# Fitting a nanobody to peptidyl-tRNA hydrolase

The surface this nanobody covers lies mostly near the C-terminus of its target, a peptidyl-tRNA hydrolase from Delphacidae. It combines a glutamate-rich helical stretch with hydrophobic side chains from neighbouring helices, strands and loops. All structures and outcomes here are computed predictions, and none is a measurement.

Target sequence: MASPIIQYVLLRKDLQKKYKYSMGTVIAQVCQACLAANERFKTKPETVQYLKNYQSMPRVILQVDDEKALQQAEELLKSNNLDYHVWVEHPEVQTSIALRPYSESNVEEYMICFKLYK

Starting nanobody: QVQLQESGGGLVQAGGSLRLSCAASGRTFSSKGMGWFRQAPGKEREFVTAITASGGFTNYADSVKGRFTISRDNAKNTAYLQMNSLKPEDTAVYYCAGPGGKGKTNYEDNFYWGQGTQVTVSS

Co-folded model of the target and the binder:
Amino acid sequence: MASPIIQYVLLRKDLQKKYKYSMGTVIAQVCQACLAANERFKTKPETVQYLKNYQSMPRVILQVDDEKALQQAEELLKSNNLDYHVWVEHPEVQTSIALRPYSESNVEEYMICFKLYK
Amino acid sequence: QVQLQESGGGLVQAGGSLRLSCAASGRTFSSKGMGWFRQAPGKEREFVTAITASGGFTNYADSVKGRFTISRDNAKNTAYLQMNSLKPEDTAVYYCAGPGGKGKTNYEDNFYWGQGTQVTVSS
Repeated sequence: MASPIIQYVLLRKDLQKKYKYSMGTVIAQVCQACLAANERFKTKPETVQYLKNYQSMPRVILQVDDEKALQQAEELLKSNNLDYHVWVEHPEVQTSIALRPYSESNVEEYMICFKLYK
Repeated sequence: QVQLQESGGGLVQAGGSLRLSCAASGRTFSSKGMGWFRQAPGKEREFVTAITASGGFTNYADSVKGRFTISRDNAKNTAYLQMNSLKPEDTAVYYCAGPGGKGKTNYEDNFYWGQGTQVTVSS
């Protein structure tokens, strides 16, 4: 059976406390990371299929606690040759990582290592 | 079909140690990450730790860092949770979980879940 195509995002939990971001600014980090990843990887078949089905674009937001945890998550993605984009918010704050859209079965073994953002 | 079975729970005094095991039936274990979760009475189930298929990456909840260690033995299709310096706050049912589940929309509903094993830490 084909697994669904999902876009995963790793989002720092400390942005409001550390940088006094509004909730709207935190939400914008997810949007910007996803848009950048989708543009950067726009020719990948899974990205094309995910965006073509624009009425059903599942997304999962996962938590990392701080900048160090985000960097550790990036190392995991890089070492396993996964495609992703790190969003950097002005002036130089890494806030989030969006993977390109992937079949769930191809990335769930890594994504299980991160808890849901709550 | 994958089944997960936890063992090793029990009653232990504060400061003690326990080692939990999660045995997987099926050949998908060695290609999959896995995690440990726990649920105390009246509370939501919470993430404890997880490990990649290779064992090369682990993540821990802040509440257990330095005290708990996840490991795996892919030849035995088994993951382990070594719990040291146990506190009464660690009392919960511990579940192991694996990905590759069920095509559901809720993230954790897609995991394969074990039956759980009770850990009780007395003061």

Residues are numbered sequentially along each chain, without an antibody numbering scheme. Each design makes one swap in the nanobody and is compared with the reference, the best design so far.

## Design 1: G101N

Problem: What does G101N, in CDR3, do to the complex?

Solution: Predicted binding is essentially unchanged, so the reference stays. G101 only grazes target E108. N101 hydrogen-bonds to target S3, rests against S105 and bonds to E108 through its own backbone. The cost of taking a polar amide out of water may offset these gains.

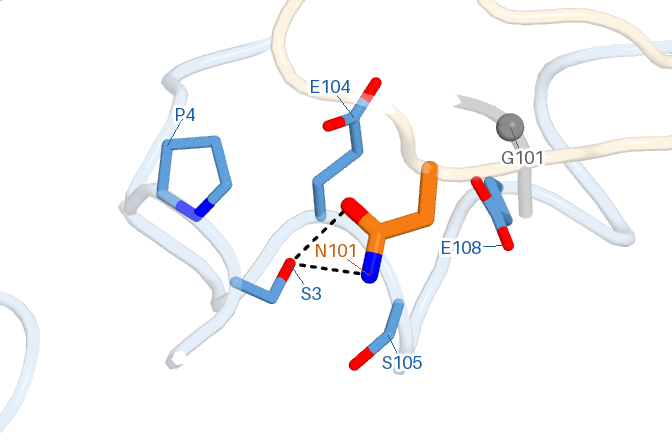
G101N near target S3, E104, S105 and E108, with the old side chain in gray, the new one in orange and target residues in blue. Dashes in these pictures mark polar contacts in a single prediction; the text follows the consensus of the predictions, so the two can differ.

## Design 2: P99Y

Problem: How does P99Y, earlier in CDR3, fare?

Solution: It is predicted to weaken binding greatly. P99 sits against target E108 and I112, whereas the tyrosine design cannot be placed reliably on the target. A large aromatic ring probably needs more room than this site offers.

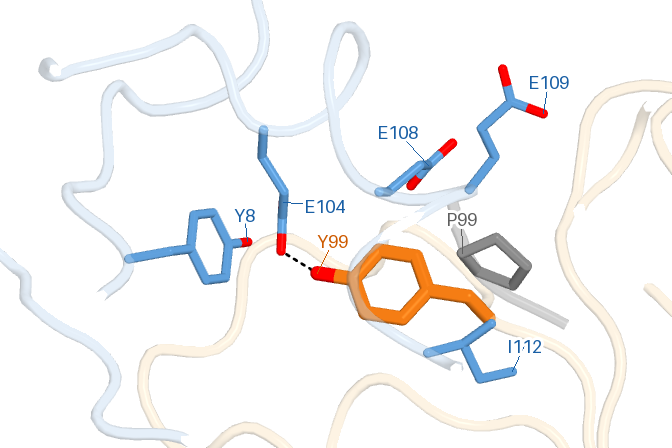
P99Y beside target E108, E109 and I112.

## Design 3: F111V

Problem: What follows from F111V, near the end of CDR3?

Solution: The modelled interface deteriorates sharply. F111 lies against target I112, and with valine no dependable binding arrangement emerges. Valine is also hydrophobic, but may be too short to fill the space the ring occupies.

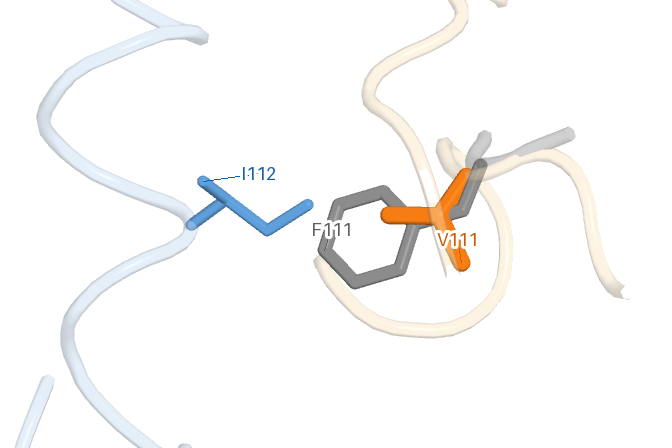
F111V next to target I112.

## Design 4: G33R

Problem: How does G33R in CDR1 affect predicted binding?

Solution: It is expected to reduce affinity severely. G33 just brushes target E109 and I112, and the arginine design has no trustworthy placement. Although a positive charge could pair with glutamate, glycine's lack of a side chain may be what lets the chains approach here.

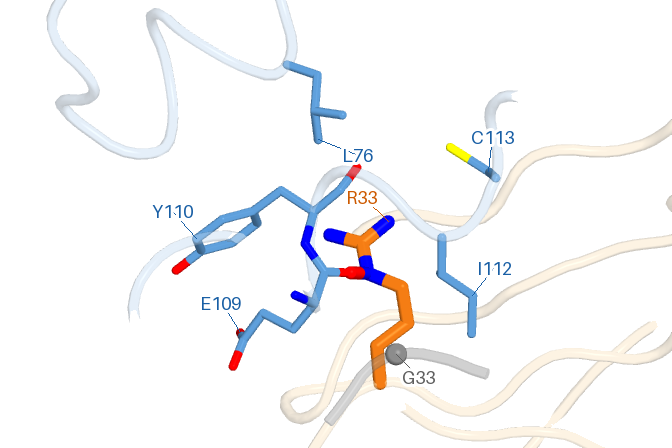
G33R near target E109, I112 and C113.

## Design 5: Y107T

Problem: What is the effect of Y107T in CDR3?

Solution: It is predicted to destabilize the complex greatly. Y107 nestles among target Y8, V60, L62 and L116 and hydrogen-bonds to the backbone of M111 and I112. With threonine, the model finds no convincing fit. A hydroxyl on a short side chain seems unable to substitute for a ring in this hydrophobic pocket.

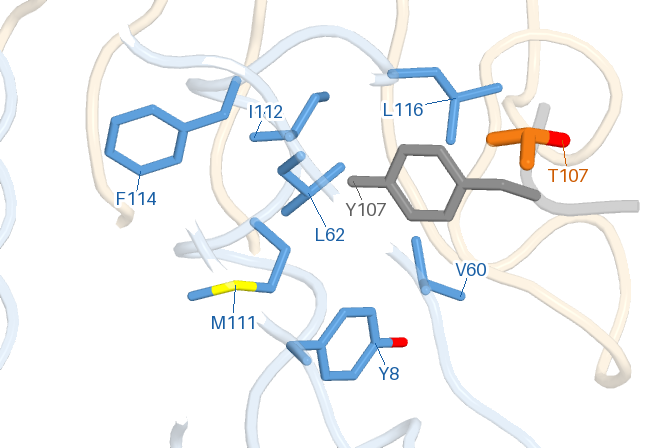
Y107T among target Y8, V60, L62, M111 and L116.

## Design 6: G101A

Problem: How does G101A in CDR3 compare with the reference?

Solution: It is predicted to strengthen binding and becomes the new reference. Where glycine hardly meets target E108, alanine contacts E104 and S105 and forms a backbone hydrogen bond to E108. Asparagine makes that bond too, so alanine's advantage may be a small methyl group that adds packing without burying polar atoms.

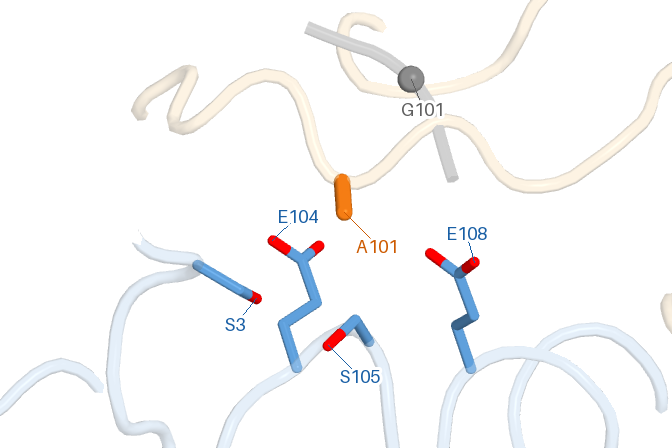
G101A beside target E104, S105 and E108.

## Design 7: G103N

Problem: With A101 in place, what does G103N do in the same loop?

Solution: The design is far inferior by the score. G103 lightly touches target P4 and E104, but N103 holds no lasting contact. Binder A101 also loses its packing on target S105 and its bond to E108. The loop may need a backbone shape that glycine adopts most easily.

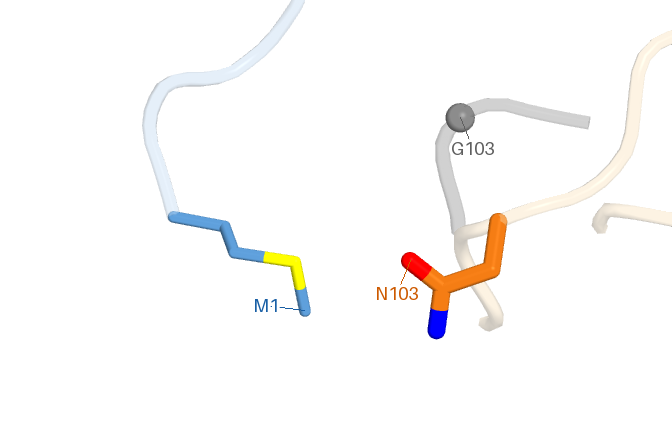
G103N with target M1, the old binder overlaid on the new pose.

## Design 8: F111L

Problem: What happens with F111L in CDR3?

Solution: Expected affinity falls steeply. Leucine touches target I112 just as phenylalanine does, so the contacts do not explain the loss. Taken with the valine result, it suggests that the flat ring matters beyond simple hydrophobicity.

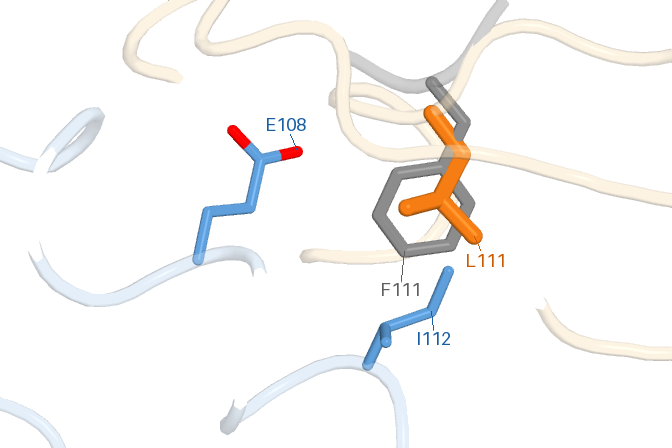
F111L near target E108 and I112.

## Design 9: Y107F

Problem: Y107F removes a hydroxyl from CDR3. What is the result?

Solution: The modelled interface improves, and the swap is carried forward. In the reference, Y107 contacts target V60, L62 and L116 and hydrogen-bonds to the M111 backbone. F107 gives up that bond but adds packing with Y8 and M111. Binder K32 also meets target E109, and binder T52 meets target L76. The pocket appears to suit a wholly nonpolar ring.

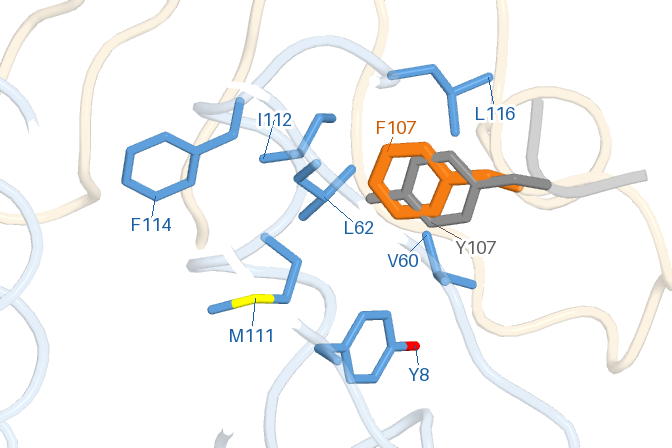
Y107F among target Y8, V60, L62, M111 and L116.

## Design 10: A101K

Problem: How does A101K in CDR3 change the prediction?

Solution: The swap is predicted to weaken binding drastically. A101 contacts target E104, S105 and E108, while lysine keeps no persistent partner. Binder K32 loses its contact with target E109, binder G103 its bond to target E104, and binder F111 its contact with target E108. Despite the nearby acids, lysine is probably too long for a site that accepts glycine, alanine and asparagine.

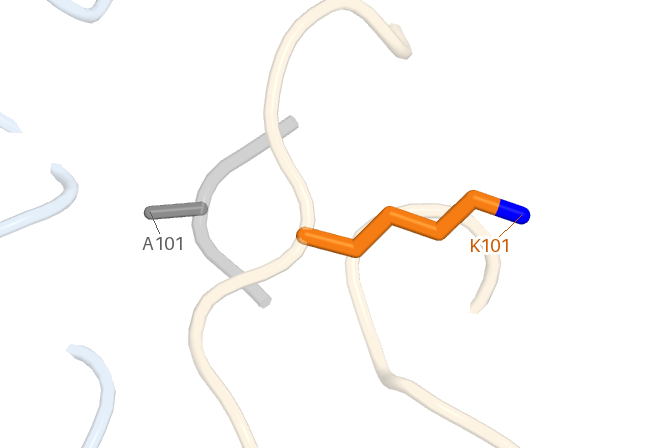
A101K with the old binder overlaid on the new pose and no target residue near enough to draw.

## Design 11: P99H

Problem: Where does P99H in CDR3 rank against the reference?

Solution: It is inferior by the score. Histidine retains proline's contacts with target E108 and E109. Elsewhere, binder T105 gains target P4 and P58, and binder E108 gains target L116, while binder K32, T52 and G103 each lose a contact. The ring may nudge the interface out of position, though less severely than the larger tyrosine.

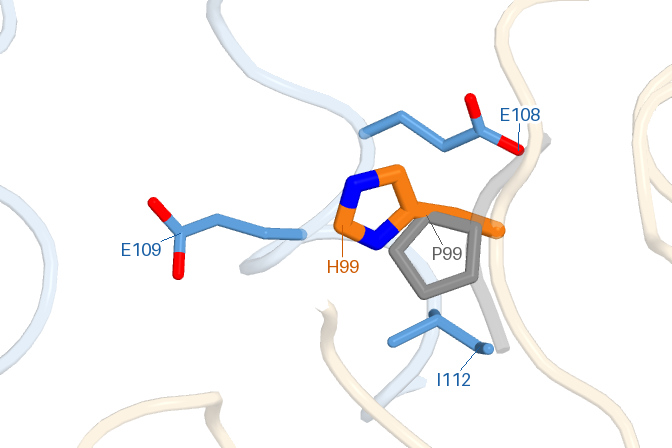
P99H beside target E108, E109 and I112.

## Design 12: F107P

Problem: What comes of F107P in CDR3?

Solution: A large drop in affinity is expected. Of phenylalanine's partners, proline keeps target V60 and L116 but loses Y8, L62 and M111. Binder K32, T52 and F111 shed contacts too. Like threonine, proline probably leaves much of the pocket empty.

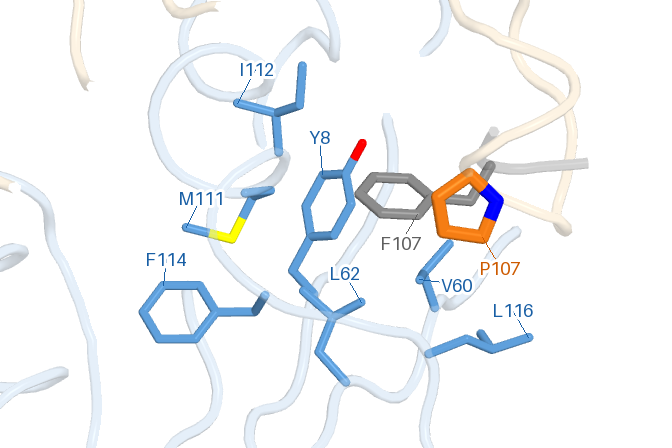
F107P among target Y8, V60, L62, M111 and L116.

## Design 13: N110R

Problem: How does the complex respond to N110R in CDR3?

Solution: The swap is predicted to destabilize it. N110 touches and hydrogen-bonds to target E104. Arginine forms a salt bridge there, contacts I6 and hydrogen-bonds to Y8. However, binder A101 loses its hold on target S105 and E108, and binder K32 loses target E109. The longer side chain seems to gain its contacts at its neighbours' expense.

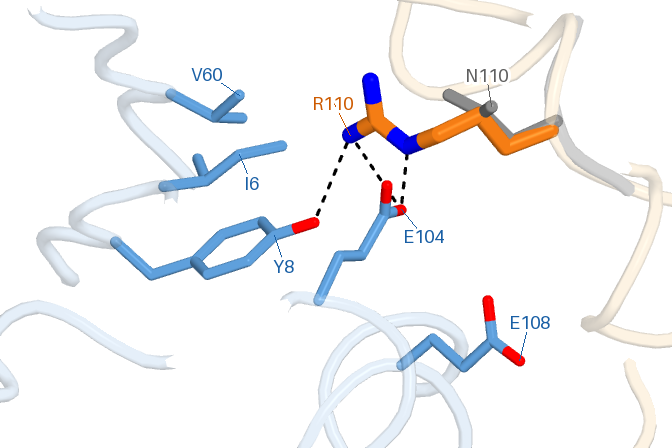
N110R near target I6, Y8 and E104.

## Design 14: P99V

Problem: What does P99V do in CDR3?

Solution: The modelled interface holds about level, and proline stays. Valine keeps the contacts with target E108 and E109 and adds I112. Binder T105 gains contacts while K32, T52 and G103 lose them, much as with histidine, so these shifts do not explain the different outcomes. Valine's compact, nonpolar shape may be why it is tolerated.

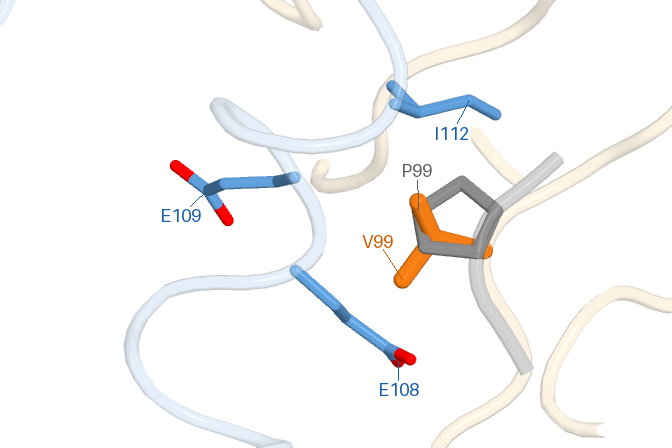
P99V beside target E108, E109 and I112.

## Design 15: A50Y

Problem: What is the outcome of A50Y in CDR2?

Solution: Binding is predicted to weaken greatly. A50 rests on target C113, and the tyrosine design yields no credible docked arrangement. Where a methyl group already reaches the target, a ring is likely to collide with it.

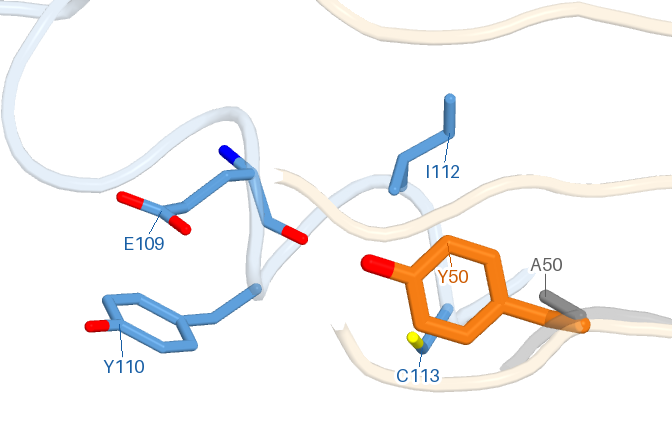
A50Y near target I112 and C113, with the variant overlaid on the earlier design's pose.

## Design 16: F111Y

Problem: F111Y adds a hydroxyl in CDR3. How does it fare?

Solution: The modelled interface deteriorates badly. F111 contacts target E108 and I112, but tyrosine retains only I112. Binder K32, T52 and A101 also lose packing. Since valine and leucine fare poorly too, the site seems to need a ring with no room for an added polar group.

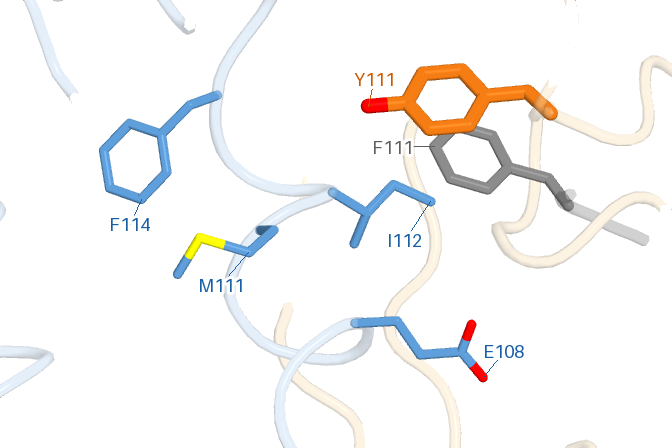
F111Y near target E108, M111, I112 and F114.

## Design 17: F57V

Problem: What does F57V in CDR2 mean for the complex?

Solution: It is predicted to be strongly destabilizing. F57 spans target Q72, L76, C113 and F114, whereas valine only skims L76. This largely hydrophobic patch apparently needs a broad side chain to cover it.

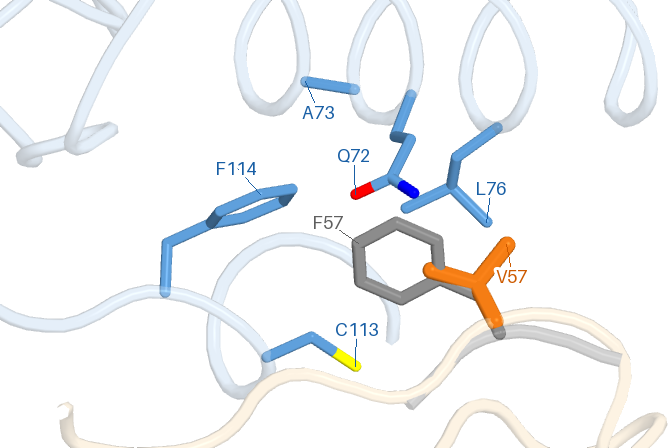
F57V facing target Q72, L76, C113 and F114.

## Design 18: T52D

Problem: How does T52D in CDR2 compare with the reference?

Solution: It is expected to enhance affinity and is kept. Both residues touch target L76, so the local contact does not explain the gain. Binder G33 acquires a backbone-to-backbone hydrogen bond with target E109, binder P99 gains target I112, and binder T105 gains target P4. Binder F47 loses target C113, and binder G103 loses its bond to target E104. Aspartate may help indirectly, by reseating the loops.

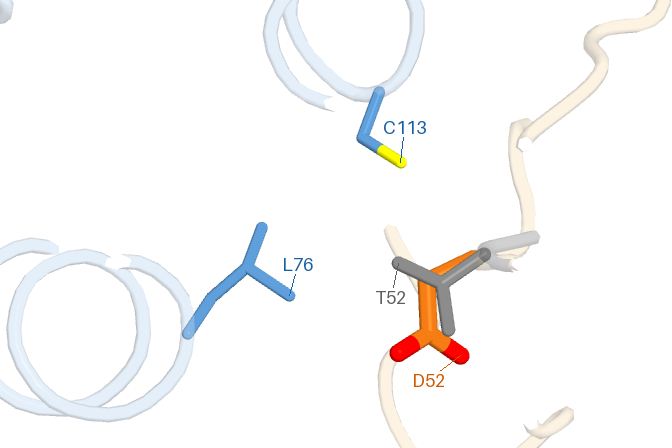
T52D near target L76 and C113.

## The resulting nanobody

The best design overall is G101A+Y107F+T52D. It is far superior to the start by the score, and its interface is predicted with confidence.

Final sequence: QVQLQESGGGLVQAGGSLRLSCAASGRTFSSKGMGWFRQAPGKEREFVTAIDASGGFTNYADSVKGRFTISRDNAKNTAYLQMNSLKPEDTAVYYCAGPGAKGKTNFEDNFYWGQGTQVTVSS

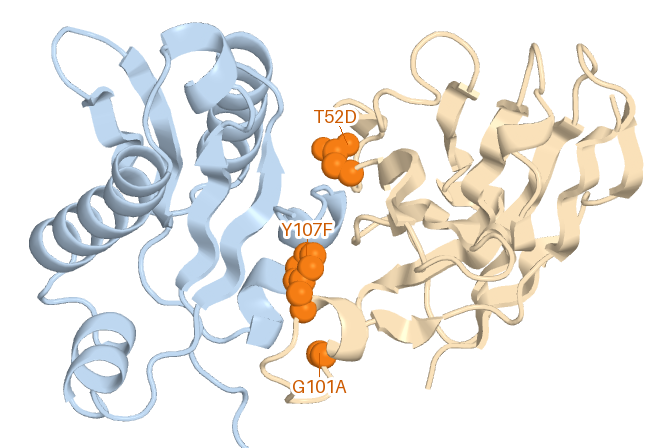
The whole final complex, with the target in pale blue, the binder in pale orange and the side chains changed from the start as orange spheres.

## What this target wants from a binder

The predictions favor three phenylalanines on the binder. F107 fills the pocket of target Y8, V60, L62, M111 and L116, F57 covers the patch around target L76 and F114, and F111 rests on target E108 and I112. Every smaller replacement tried at these positions is heavily penalized, and tyrosine trails phenylalanine at both 107 and 111.

Around these rings, the predictions favor compact binder residues: glycine at 33 and 103, alanine at 50 and 101, and proline or valine at 99. These probably let the loops lie close to the target, where the backbones of binder G33, G100 and A101 hydrogen-bond to target E109 and E108. Asparagine is preferred to arginine at binder position 110, and aspartate to threonine at 52. Binder E44 and K65 form salt bridges with target K118 and D65, though no swap tests their value.

The predictions argue against forcing bulky rings into the tight sites, and against adding long, positive side chains simply because the target's helix is acidic. G33R, A101K and N110R are all predicted to weaken binding, even when a salt bridge forms.